Nanobody mutations against a DUF1499 domain protein

The surface covered by the nanobody was mostly a face of β-strands, with a short helix beside it, on a DUF1499 domain-containing protein from Candidatus Scalindua sp. It mixed hydrophobic side chains with arginines and small polar residues. All structures and binding outcomes here were computed, and none was tested experimentally.

Target sequence: MAINRRLVRSCCGRKNFFFETEKPIRKFQLPILERAGYTAPKNFYVAGIFYVRGHDVIATSSYGTTRISVHCHGADCENKLNEFEKVLEEAINTDKHPDSK

Starting nanobody: QVQLVESGGGLVQPGGSLRLSCAASGSDFSEISIGWYRQAPGKQRELVAHINEDGIANYADSVKGRFTISRDNAKNTVYLQMNSLKPEDTAVYYCNEFPPPYFDDDDFGGGGGGSWGQGTQVTVSS

Residues are numbered sequentially along each chain, not by an antibody scheme. Each round mutated the working design, meaning the best nanobody so far, and was compared with it.

Round 1 introduced Glu53 to Asp and Asn58 to Phe, both in CDR2, and predicted binding became far looser. Glu53 had formed a salt bridge with target Arg67, while Asn58 had hydrogen-bonded to target Ser62 and the Ala47 backbone. The variant could not be placed reliably, so its contacts were unknown, and both mutations were dropped.

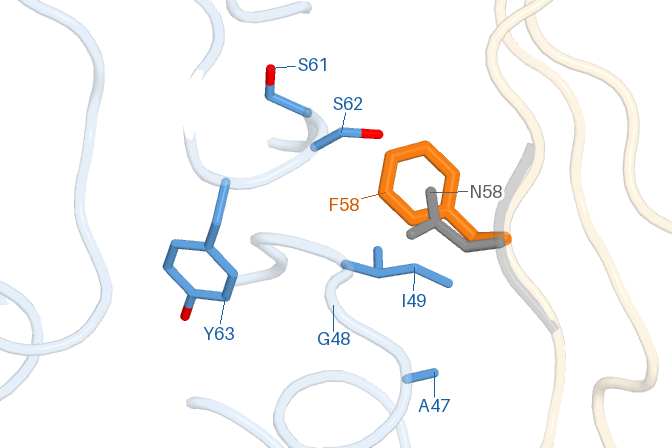
Asn58 to Phe, overlaid on the earlier pose near target Ala47, Ile49 and Ser62, with the old side chain gray, the new one orange and target residues blue. In every panel, a dashed line is a polar contact in that particular model; the text follows the consensus of the predictions, so the two can differ.

In round 2, Asp105 to Ser in CDR3 kept predicted affinity at baseline. The aspartate had only grazed target Arg53, and the serine hydrogen-bonded to it through the backbone, which needs no particular side chain. Asp105 stayed.

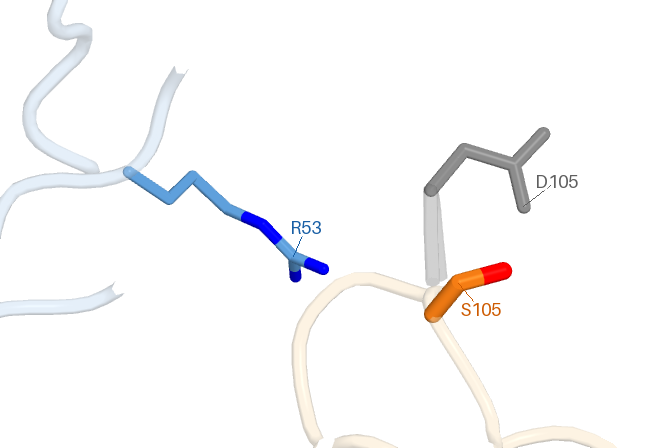
Asp105 to Ser beside target Arg53, with the old binder overlaid on the new pose.

Round 3 combined Glu53 to Phe with Asp107 to Trp in CDR3, and predicted affinity rose. Phe53 gave up the salt bridge but lay against target Phe18, Arg67, Ile68 and Ser69, while Trp107 rested on target Arg53. Aromatic rings can pack well along arginine side chains, so either could have helped. Both entered the working design.

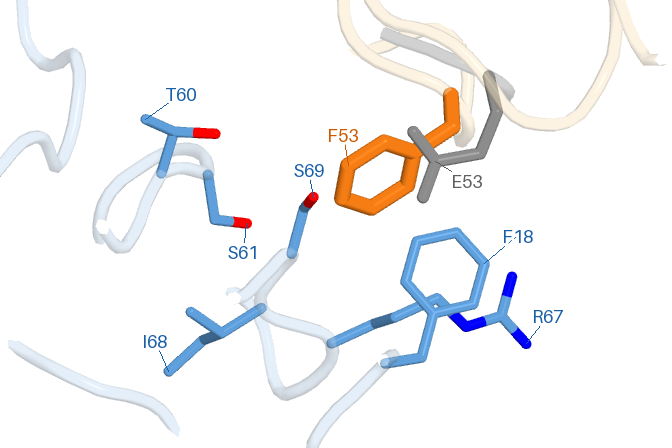
Glu53 to Phe among target Phe18, Arg67, Ile68 and Ser69.

The round 4 variant, Trp107 to Tyr, was predicted to bind about equally well. The smaller ring lost the contact with target Arg53 and found no lasting replacement, suggesting that this contact contributed little. Trp107 was retained.

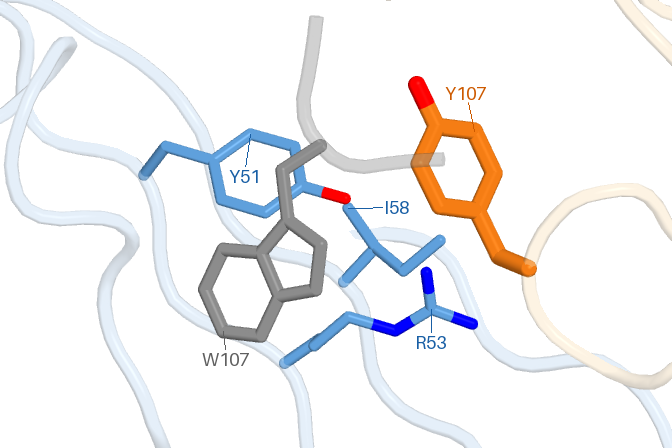
Trp107 to Tyr near target Tyr51, Arg53 and Ile58, with the old binder overlaid on the new pose.

With Tyr102 to Gly and Trp107 to Asp in round 5, modelled binding came out about level. CDR3 position 102 had no persistent target contact before or after, and Asp107 let go of target Arg53. Neither mutation was kept. That Trp107 could be reverted pointed to Phe53 as the likelier source of the round 3 gain.

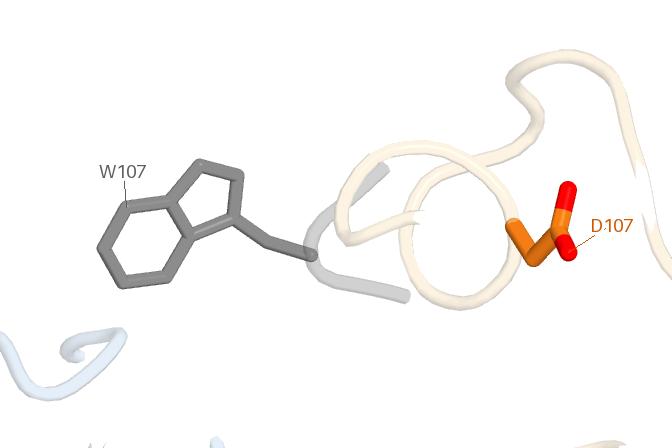
Trp107 to Asp, with the old binder overlaid on the new pose and no target residue close enough to draw.

The predicted outcome of round 6, Asn52 to Asp with Phe53 to Leu in CDR2, was a large loss. Asp52 preserved the asparagine's hydrogen bond to target Ser62, but Leu53 touched only target Phe18, and binder Asn58 lost its bonds to the target backbone. The round could not separate the two mutations, and both were discarded.

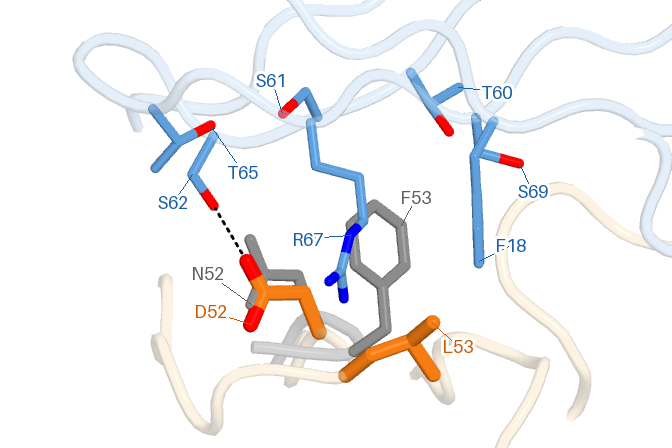
Phe53 to Leu and Asn52 to Asp near target Phe18, Ser62, Arg67 and Ser69.

Round 7 introduced Glu31 to Tyr in CDR1, and predicted binding tightened. Glutamate had touched only target Val8, whereas tyrosine also reached target Arg9 and Phe18. A large, uncharged side chain plausibly suited this partly hydrophobic patch better. Tyr31 was carried forward.

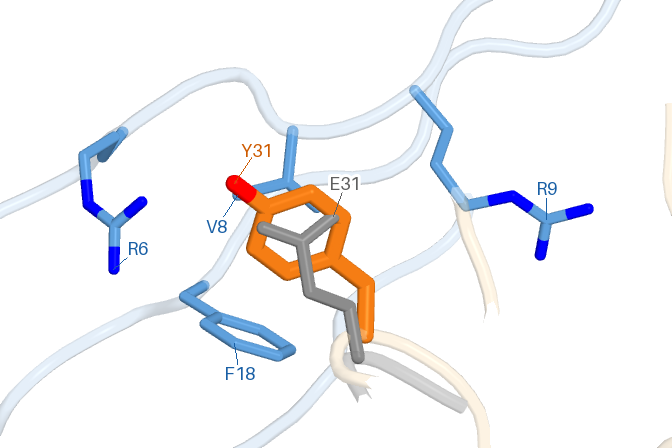
Glu31 to Tyr beside target Val8, Arg9 and Phe18.

In round 8, Asn52 to Tyr lowered predicted affinity sharply. The hydrogen bond to target Ser62 gave way to bonds with target Thr60 and contact with Ser69. However, the pose shifted, and binder Tyr31 came off target Val8 and Phe18. The ring was probably too large for the original arrangement, and Asn52 stayed.

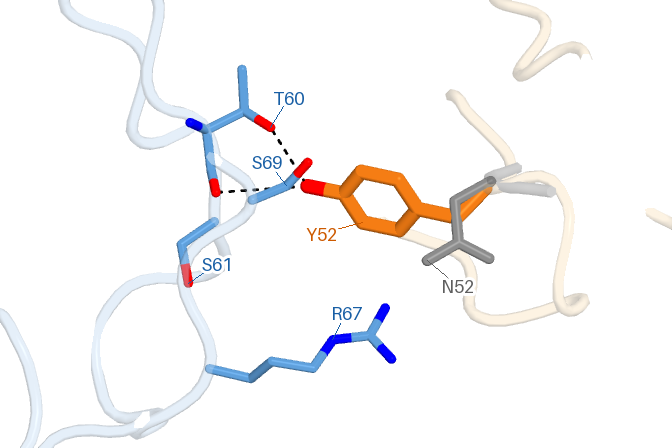
Asn52 to Tyr near target Thr60, Ser61, Arg67 and Ser69, with the old binder overlaid on the new pose.

For round 9, Asp28 to Tyr in CDR1 with Tyr59 to Thr in CDR2, computed affinity sank far below that of the working design. Tyr28 still touched target Arg9 but could not form the aspartate's salt bridge, while position 59 only brushed target Ala47 either way. The lost charge pair was the more visible explanation, though neither mutation was tested alone. Both were dropped.

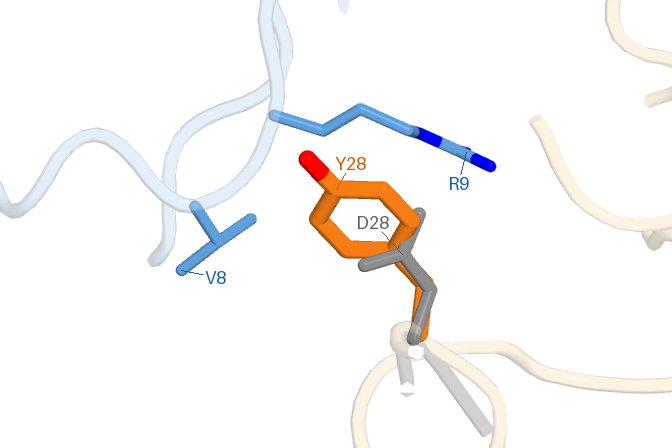
Asp28 to Tyr beside target Val8 and Arg9.

The round 10 variant, Phe103 to Lys in CDR3, was predicted to bind better. The phenylalanine had by then made only glancing contact with target Arg14, and the lysine had no stable partner, so the contacts did not explain the gain. Lys103 joined the working design.

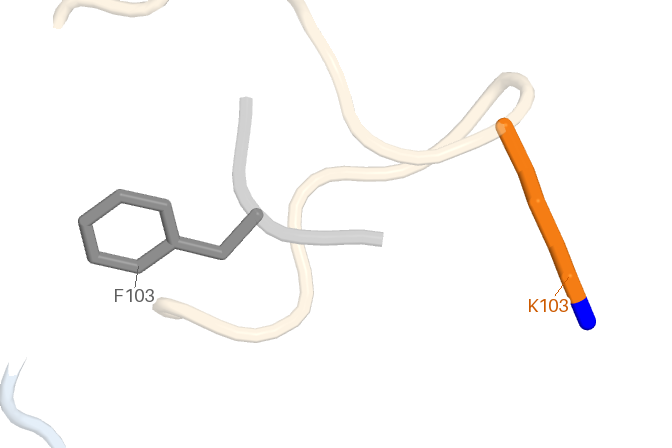
Phe103 to Lys, with the old binder overlaid on the new pose and no target residue close enough to draw.

With Asn58 to Phe alone in round 11, predicted binding came out much weaker. Asparagine had hydrogen-bonded to target Ser62 and the backbone of Ala47 and Gly48. The ring lay against target Ala47 and Ile49 but could make none of those bonds, suggesting a need for a compact polar residue. Asn58 stayed, and the result offered a possible explanation for round 1.

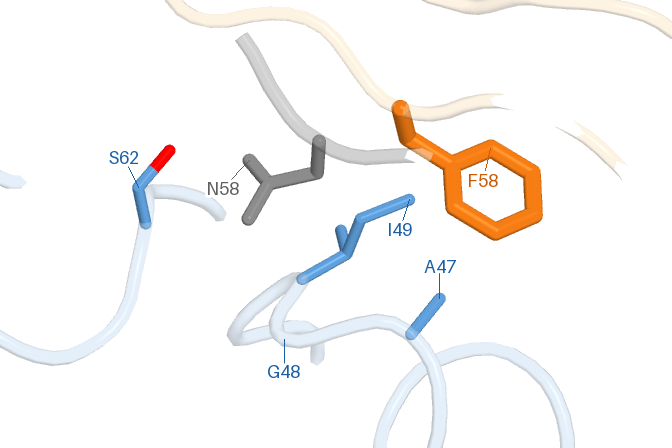
Asn58 to Phe among target Ala47, Gly48, Ile49 and Ser62.

The predicted outcome of round 12, Tyr31 to Leu, was a wash. Leucine lost target Val8 but still covered Arg9 and Phe18, so an aromatic ring appeared unnecessary here. Tyr31 was retained.

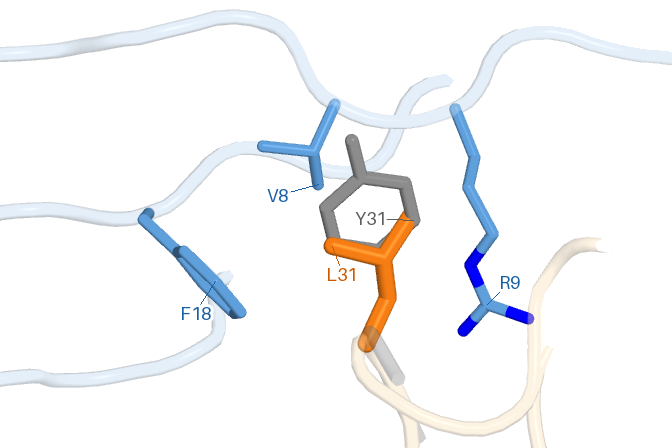
Tyr31 to Leu beside target Val8, Arg9 and Phe18.

Round 13 introduced Tyr31 to Asp, and predicted binding loosened. Aspartate touched target Val8 and Phe18 but lost Arg9, forming no salt bridge despite its charge. As with the original glutamate, an acid seemed a poor match for these nonpolar neighbours, and it was not kept.

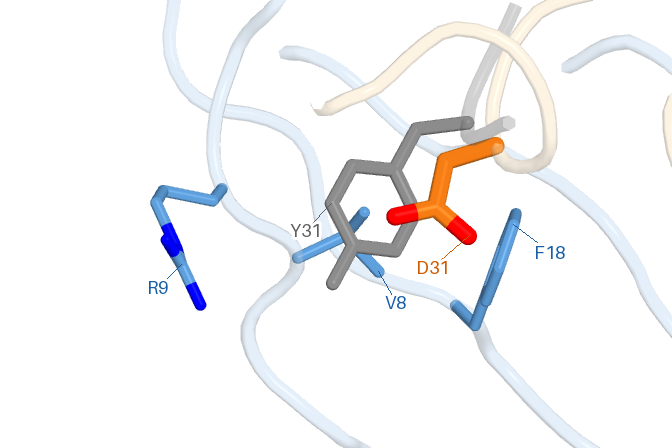
Tyr31 to Asp beside target Val8, Arg9 and Phe18.

In round 14, Tyr31 to Phe left predicted affinity about unchanged. Phenylalanine touched target Val8 and Phe18 and lost Arg9, just as aspartate had. Hydrophobic bulk therefore seemed to matter more than either the Arg9 contact or the tyrosine hydroxyl. Tyr31 stayed.

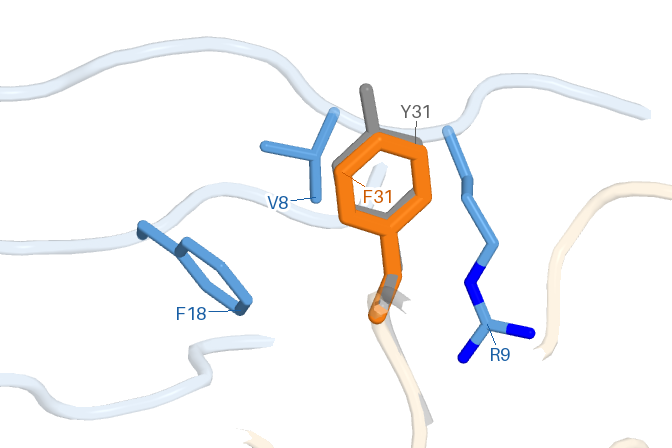
Tyr31 to Phe beside target Val8, Arg9 and Phe18.

In round 15, the Asn58 to Asp variant's computed affinity stayed level with the working design. Aspartate lost the bonds to the target backbone but kept the hydrogen bond to target Ser62 and the contact with Ile49. Set beside phenylalanine, this suggested that small size and the Ser62 bond were what counted. Asn58 was retained.

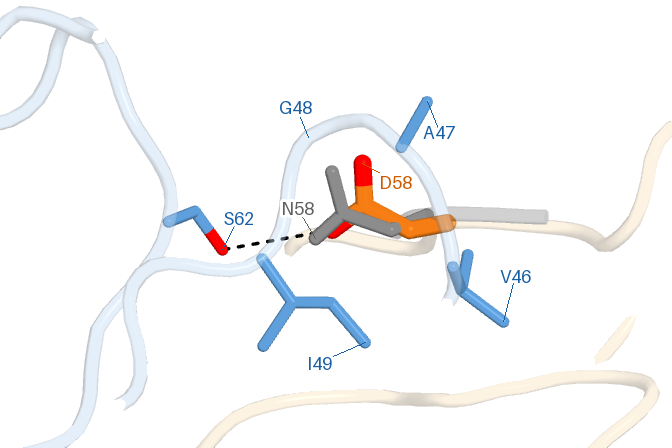
Asn58 to Asp among target Ala47, Gly48, Ile49 and Ser62.

The round 16 variant, Phe53 to Leu alone, was predicted to bind far worse. Leucine held on to target Phe18 but lost Arg67, Ile68 and Ser69, and neighbouring binder Asp54 no longer packed against Arg67. Hydrophobicity alone seemed insufficient without the broad, flat ring. This mutation could also have accounted for round 6, and Phe53 stayed.

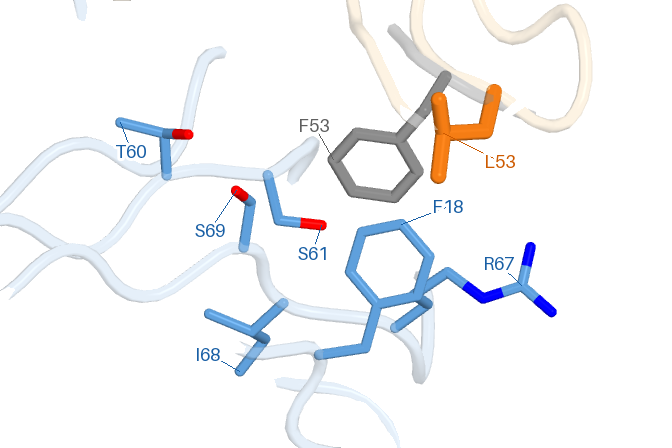
Phe53 to Leu among target Phe18, Arg67, Ile68 and Ser69.

With Phe98 to Tyr and Phe108 to Val in round 17, both in CDR3, modelled binding came out much weaker. Tyr98 kept target Phe44 and Tyr51 but lost Ile49 and Thr60, and Val108 no longer reached target Ile58. Either a hydroxyl in a snug hydrophobic site or the shorter side chain could have been responsible. Neither was kept.

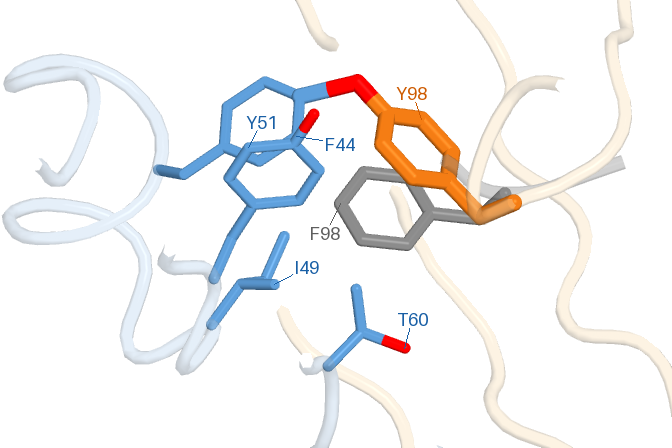
Phe98 to Tyr among target Phe44, Ile49, Tyr51 and Thr60.

The predicted outcome of round 18, Pro99 to Glu in CDR3, was a large loss. Proline had sat against target Tyr51 and Thr60. Glutamate instead touched target His71 and formed a salt bridge with Arg14, but the pose moved and binder Phe98 lost target Tyr51. Proline's rigidity had probably helped seat the loop, and Pro99 stayed.

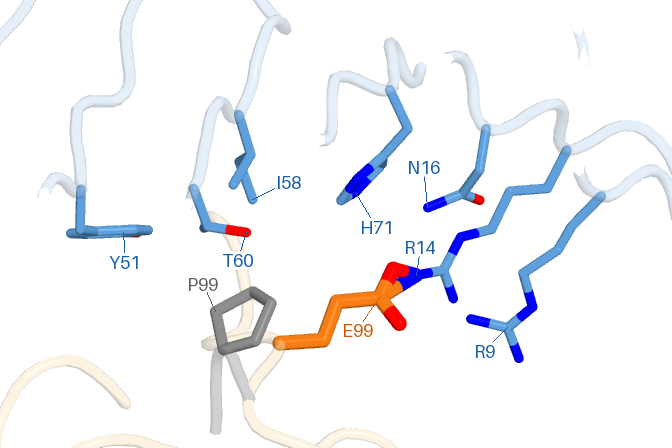
Pro99 to Glu near target Arg14, Tyr51, Thr60 and His71.

Round 19 introduced Gly111 to Gln in CDR3, and predicted binding held steady. Glycine had no lasting target contact and glutamine merely skimmed target Arg14, consistent with a position outside the main interface. Gly111 was retained.

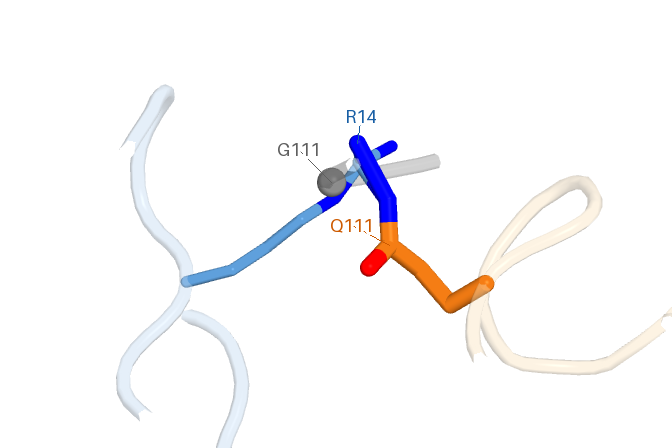
Gly111 to Gln near target Arg14, with the old binder overlaid on the new pose.

The best design overall was the one from round 10, carrying Glu31 to Tyr, Glu53 to Phe, Phe103 to Lys and Asp107 to Trp. It was predicted to bind far better than the starting nanobody, and its interface was modelled with confidence.

Final nanobody: QVQLVESGGGLVQPGGSLRLSCAASGSDFSYISIGWYRQAPGKQRELVAHINFDGIANYADSVKGRFTISRDNAKNTVYLQMNSLKPEDTAVYYCNEFPPPYKDDDWFGGGGGGSWGQGTQVTVSS

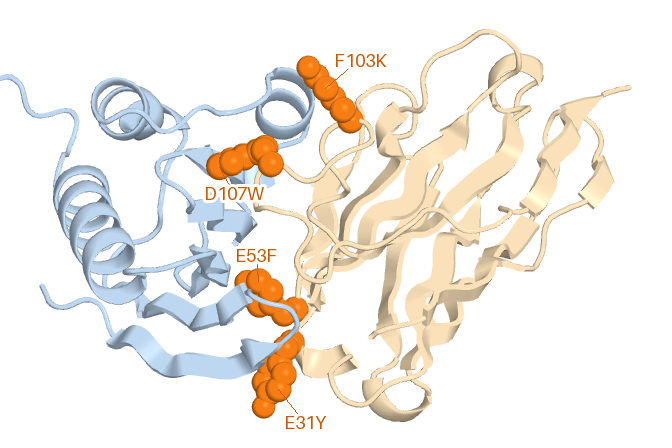
The whole final complex, with the target pale blue, the binder pale orange and side chains that differ from the start as orange spheres.

The predictions favored a binder with a flat aromatic ring at position 53, spanning target Phe18 and Arg67 to Ser69, and a bulky uncharged residue (Tyr, Phe or Leu) at 31, beside target Phe18. At 58 they favored Asn or Asp, hydrogen-bonded to target Ser62. In CDR3, Phe98 and Pro99 covered the patch formed by target Phe44, Ile49, Tyr51 and Thr60. Phe98, Phe108 and Asp28 all looked worth keeping, although each was changed only as part of a pair. Binder Asp54 and Glu97 formed salt bridges with target Arg67 and Arg9, respectively, but were never varied. Lysine was preferred to phenylalanine at 103 for unclear reasons, while 105, 107 and 111 tolerated the changes tried.

The predictions disfavored acids at binder position 31, leucine at 53, bulky rings at 52 or 58, and glutamate in place of Pro99. New hydrogen bonds or salt bridges did not pay off when they came with a shifted pose and lost hydrophobic packing.